# Fitting an antibody to leucine-responsive regulatory protein

An aspartate sits at the end of a helix in bacterial leucine-responsive regulatory protein, its negative charge flanked by a leucine and a nearby proline. Our binder, an antibody Fv, covers this helix and the adjoining loops. Every structure and outcome here is computed, and none comes from a binding measurement.

Target: MIRGYRAHLDPGCLGFNFSALVFVTMREGDRQAVEAFENAMLDIPQVIQAQRLFGDPDYLLHVIARDLPAFQRLYDERLSALPGVQRLTSTLVMKSVVQDRPFLPL

Starting design: VH: QVQLVQSGAEVKKPGASVKVSCKASGYTFTDYMMHWVRQAPGQGLEWVGWIYPELGVAFYAQKFRGRVTMTRDTSISTAYMELSRLRSDDTAVYYCARTQELAGINILAYWGRGTLVTVSS VL: QAVLTQPPSVSGAPGQRVTISCTGSSSIIGRRNYVHWYQQLPGTAPKLLIYGNNNRPSGVPDRFSGSKSGTSASLAITGLQAEDEADYYCQSPDRSSMERVFGGGTQLTVL

Predicted structure:
């Protein structure tokens, strides 16, 4: 079964050499901002995964970009402007060690 | 100012493929997702998928996976939707639509006029 | 796949109020997803009417309003006018499939 179309990006195989993890801390107690934030994630194609976490930080985003300047523009113009965001912390992915390991078949 | 100009009507036989184009102008083509939405005669709107032109990545509704391919040519600011193994129930007007952000909320703000694809049995 | 259900048709006399419902599962409406409304006049492409549940874009008259409660959304049209005769679609993302889902559409007839 195919889980739908997803780009499986490998730094060594594509012209998209930047992958980053973005940790998001939300302002407390704003349920409408959380709703707006989560709706916005659906419309940022560079965010290939977004997970809501327990505790701090509140979200982990996996972000792809063509290069570092493209990531910086996305960060400055879209991610930092997301509703309800108190803090963003990002780190670049150096290397994918295990990627999208499938479930074992029966 | 934003314009989406679609290719002309097409008539196809079952089993064939069709490729509809959507030429964008009045904005930076690579900055916005392009959606495709179809409407069979007398029927409602049905979302097909989107493409993000900067990266060339696309996401399709499950119903169309395996039959639809969305591509683009950034040199001529044009998005494409190709549908293969056509059936009579693929007869529809196919719209391209560009997103816009209003107060942090993304919506389908700009629509092409649509391309009628007729699949005759 | 997820479904947004609308009545197939509604009607009203000029000056009256009509409402159009949009009902879905919790993965579409009850999971804090925004509901948008589009108006489609005969022979034309759809046009944004309401976004983010209850916001009117510039140029949309204030007699159009939207609301959302639970797993249901509603479009209300007051002071009904002949030019309101159109098809109306709700739209929301389905969080389980990541697809955009349109309702089946409602044909509004002005009597």
């Amino acid at each position: 079964m195919i889980r739908g179309y997803r780009a499986h990006l490998d730094p060594g195989c594509l012209g998209f050499n930047f992958s980053a993890l973005v940790f998001v801390t939300m302002r407390e107690g704003d349920r409408q901002a959380v709703e707006a934030f989560e709706n916005a994630m659906l419309d940022i194609p560079q965010v290939i995964q977004a997970q809501r976490l327990f505790g701090d930080p509140d979200y982990l985003l996996h972000v792809i970009a063509r290069d570092l300047p493209a990531f910086q523009r996305l960060y400055d113009e879209r991610l930092s402007a997301l509703p309800g965001v108190q803090r963003l912390t990002s780190t670049l992915v150096m290397k994918s060690v295990v990627q999208d390991r499938p479930f074992l078949p029966l | 100012q934003v314009q989406l100009v679609q290719s002309g009507a097409e008539v196809k036989k079952p089993g064939a493929s069709v490729k509809v184009s959507c030429k964008a102008s009045g904005y930076t083509f690579t900055d916005y997702m392009m959606h495709w939405v179809r409407q069979a005669p007398g029927q409602g709107l049905e979302w097909v998928g989107w493409i993000y032109p900067e990266l060339g990545v696309a996401f399709y509704a499950q119903k169309f996976r395996g039959r639809v391919t969305m591509t683009r040519d950034t040199s001529i600011s044009t998005a494409y939707m190709e549908l293969s193994r056509l059936r009579s129930d693929d007869t529809a007007v196919y719209y391209c639509a560009r997103t816009q952000e209003l107060a942090g909320i993304n919506i389908l703000a700009y629509w092409g006029r649509g391309t009628l694809v007729t699949v005759s049995s | 796949q997820a479904v947004l259900t609308q009545p197939p048709s509604v009607s009203g006399a000029p000056g009256q109020r009509v409402t159009i419902s949009c009902t879905g599962s919790s993965s579409i409406i009850g999971r804090r997803n925004y509901v948008h409304w589009y108006q489609q006049l005969p022979g034309t492409a759809p046009k944004l009417l309401i976004y983010g549940n209850n916001n009117r874009p510039s140029g949309v008259p204030d007699r159009f309003s939207g609301s959302k409660s639970g797993t249901s959304a509603s479009l209300a049209i007051t002071g009904l006018q002949a030019e309101d005769e159109a098809d109306y679609y709700c739209q929301s993302p389905d969080r389980s499939s990541m697809e955009r889902v349109f309702g089946g559409g409602t044909q509004l007839t002005v009597l």

HC and LC mark the binder's heavy and light chains, and numbering is sequential along each chain. Each mutant is built on the baseline, the best design so far, and compared with it.

## 1. LC R100M

Q: LC R100, in CDR-L3, forms a salt bridge with target D43 and hydrogen-bonds to the backbone of target L42. What does methionine do here?

A: It ranks far worse, with no reliable pose. Methionine is long but uncharged, so it probably cannot replace those polar bonds.

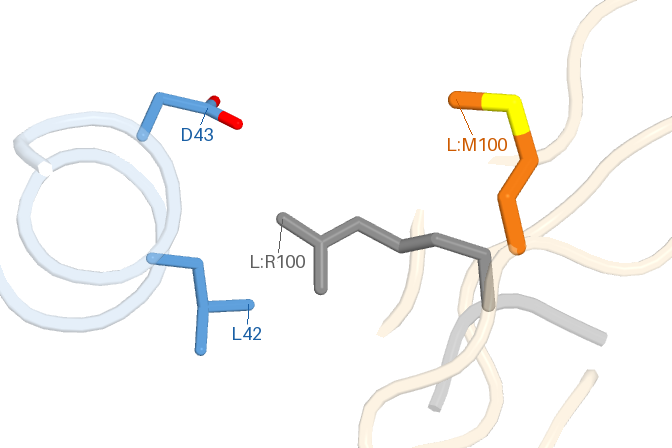
LC R100M beside target L42 and D43, with the old side chain gray, the new one orange and target residues blue. Here and below, any dashes link polar atoms that lie close in one sampled model; the text counts only contacts that most of the models share.

## 2. HC Y52D/L55V

Q: In CDR-H2, HC Y52 rests on target P45 and hydrogen-bonds to Q46, while HC L55 touches target F16 and I64. How do aspartate and valine compare?

A: They are predicted to diminish binding greatly. No convincing complex emerges, perhaps because the shorter side chains cannot reach their partners.

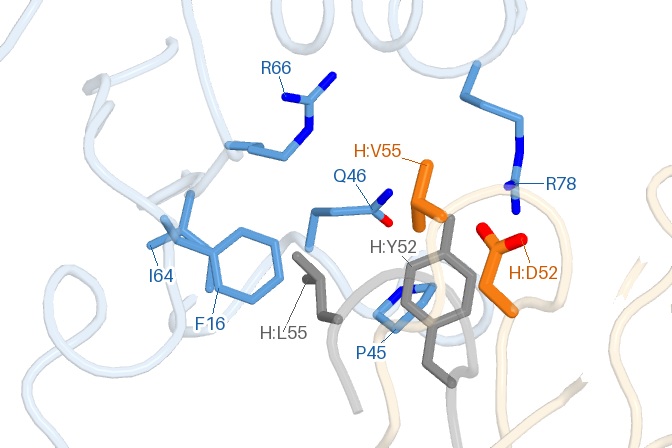
HC Y52D/L55V near target F16, P45, Q46 and I64.

## 3. HC E54K/L55Y

Q: HC E54 has a backbone hydrogen bond with target R66, and HC L55 meets target F16 and I64. What about lysine and tyrosine?

A: The pair is far inferior by the score, and its placement is uncertain. Repulsion from target R66 or crowding by the ring could be responsible.

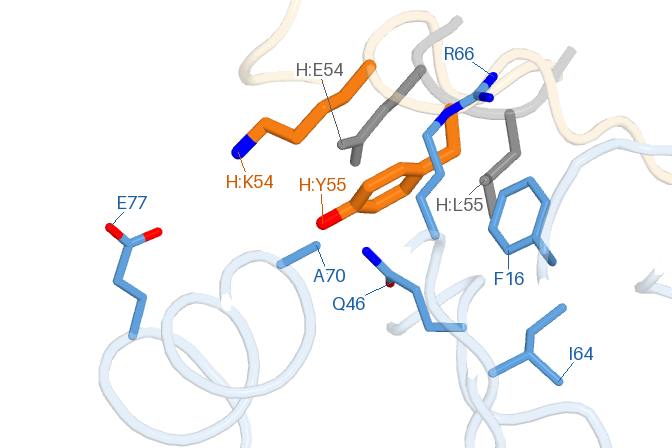
HC E54K/L55Y near target F16, Q46, I64 and R66.

## 4. LC R100S

Q: What if small, polar serine replaces the arginine that holds target L42 and D43?

A: A much weaker binder is expected, with no dependable pose. Serine can hydrogen-bond, but likely lacks the necessary reach and charge.

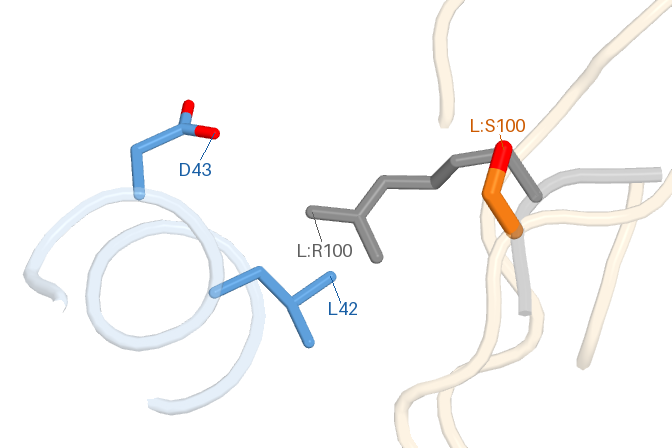
LC R100S beside target L42 and D43.

## 5. HC A58V/LC N33Q

Q: HC A58 has no lasting target contact, and LC N33, in CDR-L1, only grazes target E35 and N39. What happens when both grow?

A: The mutant ranks better and becomes the baseline. LC Q33 hydrogen-bonds to target N39, plausibly through its extra length, while HC V58 still lacks a steady partner. The pose shifts: HC V57 settles on target I48 and I64, HC L55 trades target F16 for A65, and LC Y34 stops packing against target N39. Neither substitution can take sole credit.

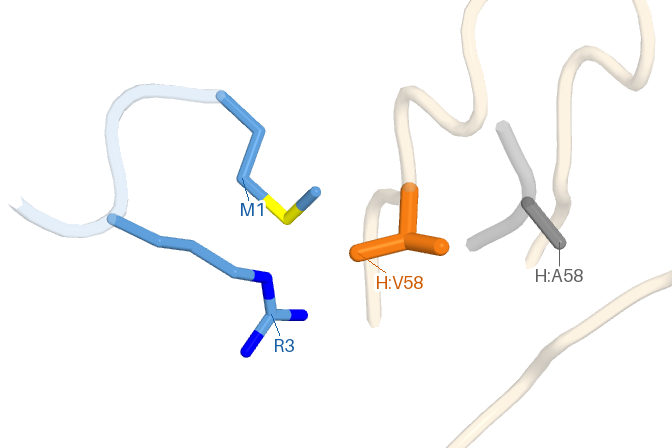
HC A58V with target M1 and R3.

## 6. HC V57M/V58L

Q: HC V57 now lies against target I48 and I64, while HC V58 has no regular contact. How do longer hydrophobic residues fare?

A: They rank worse. HC M57 keeps target I64 but exchanges I48 for P45, and HC L55 leaves target Q46, I64 and A65 for F16. The added bulk may unseat the loop.

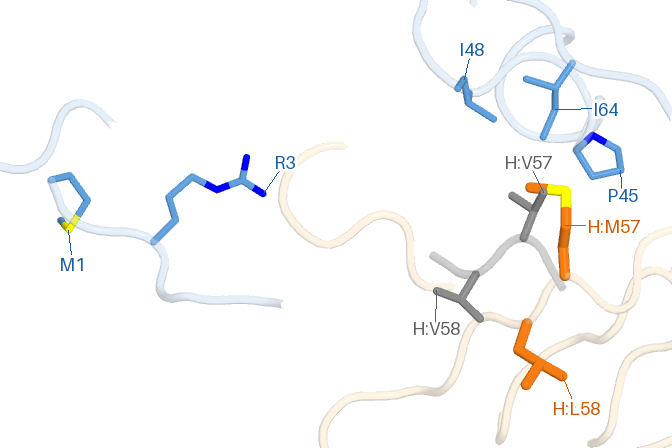
HC V57M/V58L near target P45, I48 and I64.

## 7. HC M33W/LC M98Y

Q: HC M33, in CDR-H1, touches target P45, and LC M98, in CDR-L3, touches target M41 and L42. What if both become aromatic?

A: Predicted binding falls sharply, and no clear pose remains. Rigid rings may fit poorly where methionine can bend, though either substitution could be the cause.

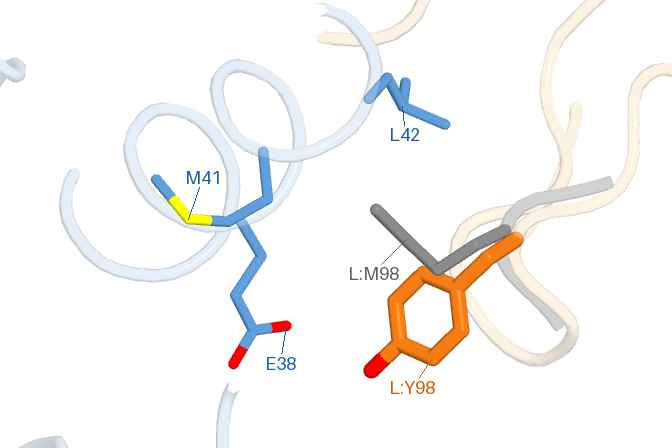
LC M98Y, laid onto the baseline pose, near target E38, M41 and L42.

## 8. HC E54D/V57Y

Q: HC E54 has its backbone bond with target R66, and HC V57 contacts target I48 and I64. What do a shorter acid and a large ring bring?

A: The result is far inferior by the score. HC D54 gains a salt bridge to target R66, and HC Y57 contacts target A7, L9 and I48 but not I64. Meanwhile, HC L55 loses target Q46 and LC Q33 loses its bond to target N39. Such losses may outweigh the local gains.

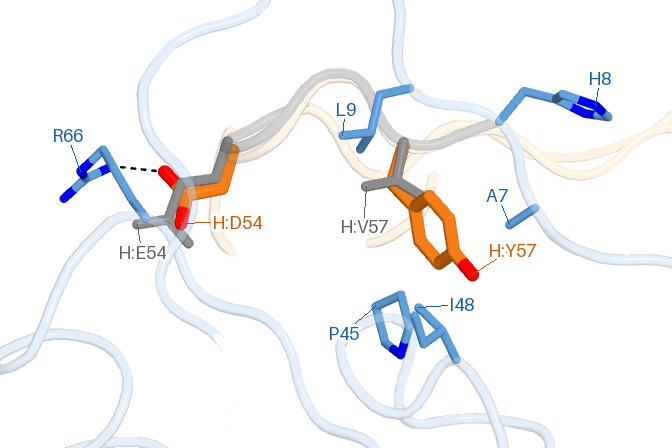
HC E54D/V57Y near target A7, L9, I48 and R66, with the old binder laid onto the new pose.

## 9. LC P93F

Q: LC P93, in CDR-L3, sits against target L42. How does phenylalanine compare?

A: It ranks far worse and cannot be placed with confidence. Proline's compact size or its restraint on the backbone may matter here.

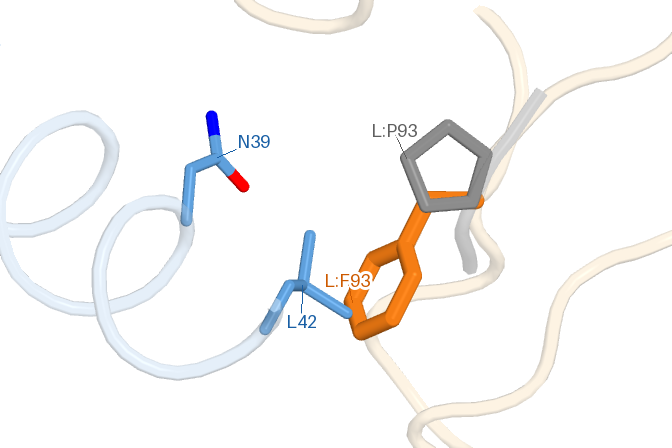
LC P93F, laid onto the baseline pose, near target N39 and L42.

## 10. HC N106K

Q: HC N106, in CDR-H3, leans on target D43. What does a positive charge do?

A: The ranking is about level, so the baseline stays. Lysine touches target D43 without a salt bridge and lies near target R78, whose like charge may cancel any attraction.

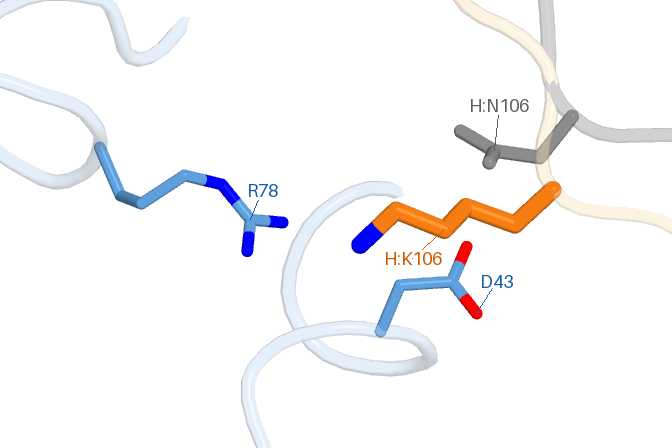
HC N106K with target D43 and R78.

## 11. LC R32Q

Q: LC R32, in CDR-L1, contacts target Q32 and E35 and has a backbone hydrogen bond with N39. What does neutral glutamine change?

A: It is predicted to boost binding and joins the baseline. The existing contacts persist, and glutamine adds a hydrogen bond to target Q32 and packing against A36. The shorter amide seems to fit this helix face more closely.

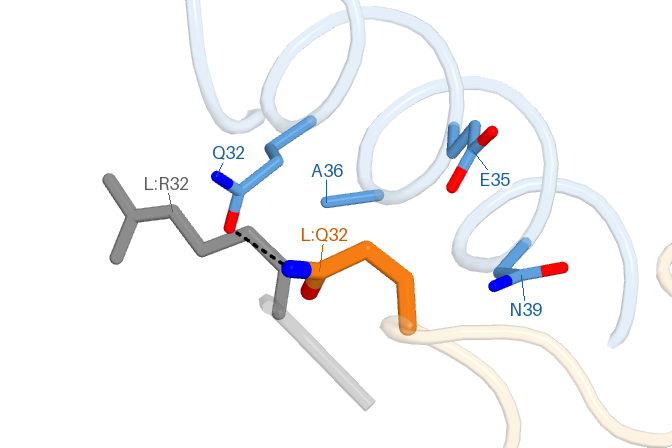
LC R32Q with target Q32, E35, A36 and N39.

## 12. HC V57L

Q: HC V57 spans target I48 and I64. What about leucine, one carbon larger?

A: A weaker binder is expected. Leucine keeps target I64 but swaps I48 for L9, and HC L55 loses target Q46. That last loss recurs in every mutant enlarging HC V57, suggesting that valine helps seat the loop.

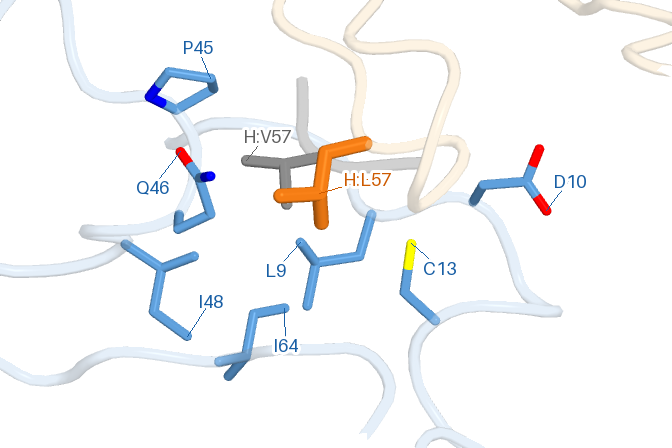
HC V57L near target L9, Q46, I48 and I64.

## 13. LC P93M

Q: How does flexible methionine fare in place of the proline against target L42?

A: It is far inferior by the score. It still touches target L42, but LC R100 loses its bond to that residue's backbone, and LC M98 loses target M41. Proline probably positions its CDR-L3 neighbors.

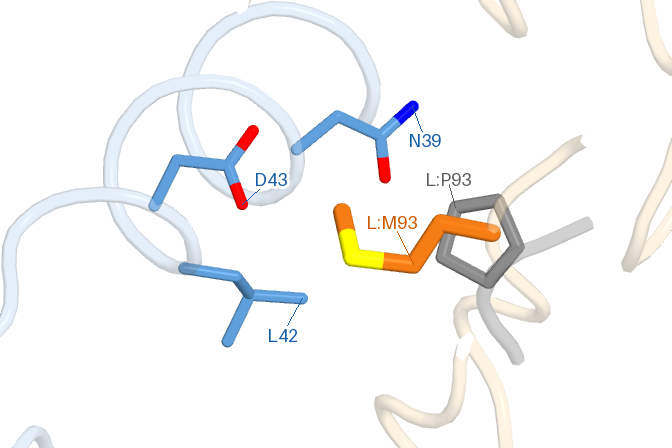
LC P93M near target N39, L42 and D43.

## 14. LC R100K

Q: LC R100 pairs with target D43, rests on L42 and bonds to its backbone. What happens with lysine, which shares its charge?

A: The mutant ranks worse. The salt bridge survives, and HC N106 gains a hydrogen bond to target D43, but lysine misses target L42. Charge apparently does only part of arginine's job.

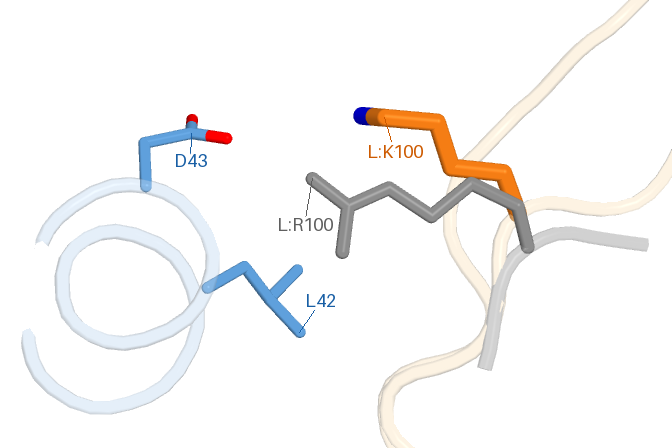
LC R100K beside target L42 and D43.

## 15. HC Y52A/LC M98I

Q: HC Y52 engages target P45 and Q46, while LC M98 now touches target Y5, M41 and L42. How do alanine and isoleucine perform?

A: They are predicted to diminish binding severely, leaving no trustworthy pose. Losing the tyrosine ring is a plausible cause, but isoleucine's branching could also contribute.

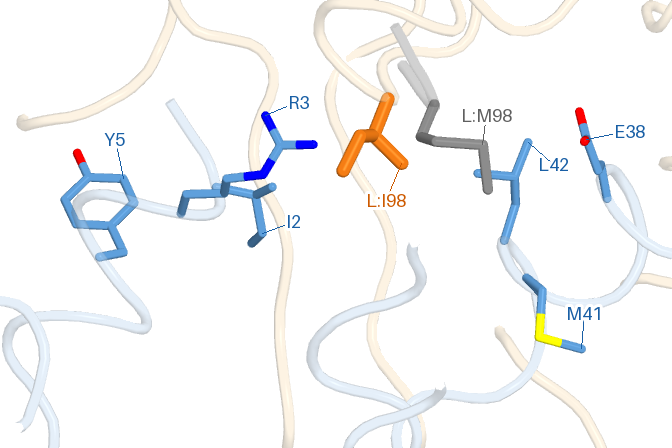
LC M98I near target Y5, M41 and L42.

## 16. LC R100G

Q: What follows when glycine removes the side chain that reaches target L42 and D43?

A: The design ranks far worse. Glycine makes no stable target contact, and LC M98 slips off target M41. As with methionine and serine, the missing charge and hydrogen bond are likely reasons.

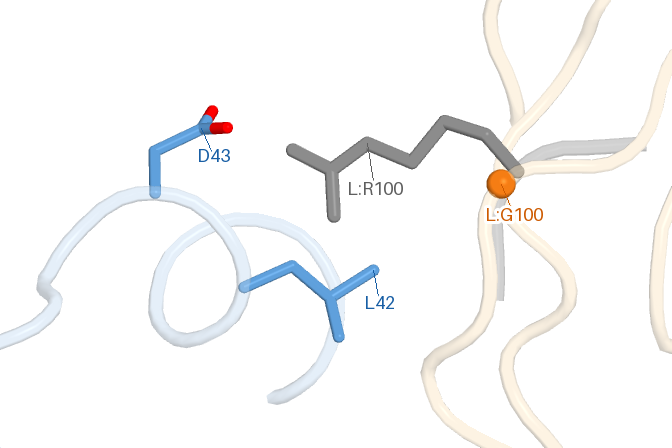
LC R100G beside target L42 and D43.

## 17. HC L55N

Q: HC L55 nestles among target Q46, I64, A65 and R66. What about a polar residue of similar size?

A: Binding is expected to be much weaker. Asparagine merely brushes target C13, P45, Q46 and I64, suggesting that this patch prefers a hydrophobic partner.

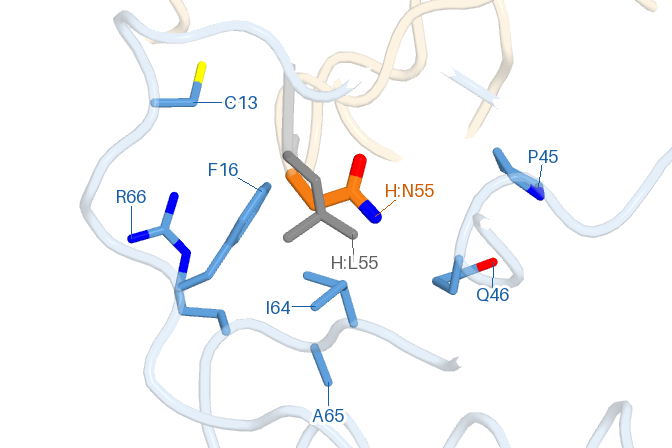
HC L55N near target C13, P45, Q46, I64, A65 and R66.

## 18. HC M33F/N106T

Q: HC M33 contacts target P45, and HC N106 contacts target D43. What do phenylalanine and threonine do?

A: Together they rank far worse, with no settled pose whose contacts could explain why. A ring at HC position 33 may crowd the site, but it is never tested alone.

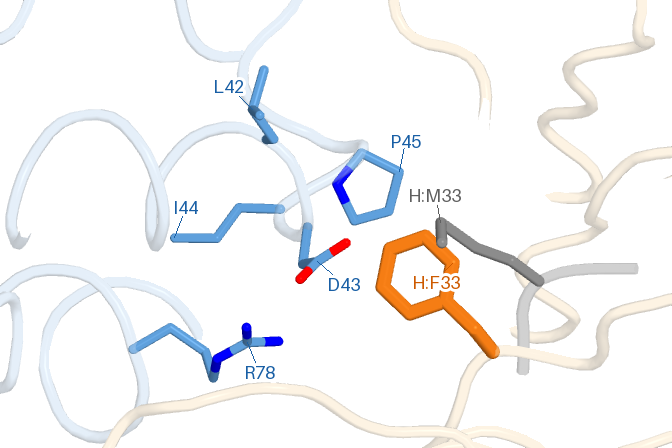
HC M33F near target D43, P45 and R78.

## The resulting design

The best design is mutant 11, carrying HC A58V and LC R32Q/N33Q. It ranks far better than the start, and its predicted interface is moderately confident.

Final design: VH: QVQLVQSGAEVKKPGASVKVSCKASGYTFTDYMMHWVRQAPGQGLEWVGWIYPELGVVFYAQKFRGRVTMTRDTSISTAYMELSRLRSDDTAVYYCARTQELAGINILAYWGRGTLVTVSS VL: QAVLTQPPSVSGAPGQRVTISCTGSSSIIGRQQYVHWYQQLPGTAPKLLIYGNNNRPSGVPDRFSGSKSGTSASLAITGLQAEDEADYYCQSPDRSSMERVFGGGTQLTVL

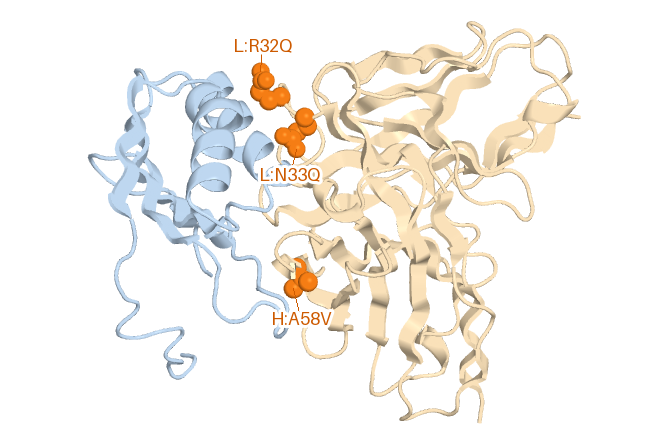
The final complex, with the target pale blue, the binder pale orange and side chains that differ from the start as orange spheres.

## What this target wants

At target L42 and D43, the predictions favor LC R100, which combines charge, packing and a hydrogen bond to the backbone, with compact LC P93 nearby. Along the helix, they favor glutamines at LC positions 32 and 33, the latter tested only alongside HC A58V. LC R95 pairs with target E35 and E38, though it is never varied.

Around target I48 and I64, they favor modest hydrophobic side chains: HC L55 and V57. HC Y52 and M33 cover target P45, and LC M98 covers target M41 and L42, but the case for keeping these rests on paired substitutions.

The predictions argue against replacing LC R100 or P93, making HC L55 polar, or enlarging HC V57. A new contact is worth checking against what its neighbors lose.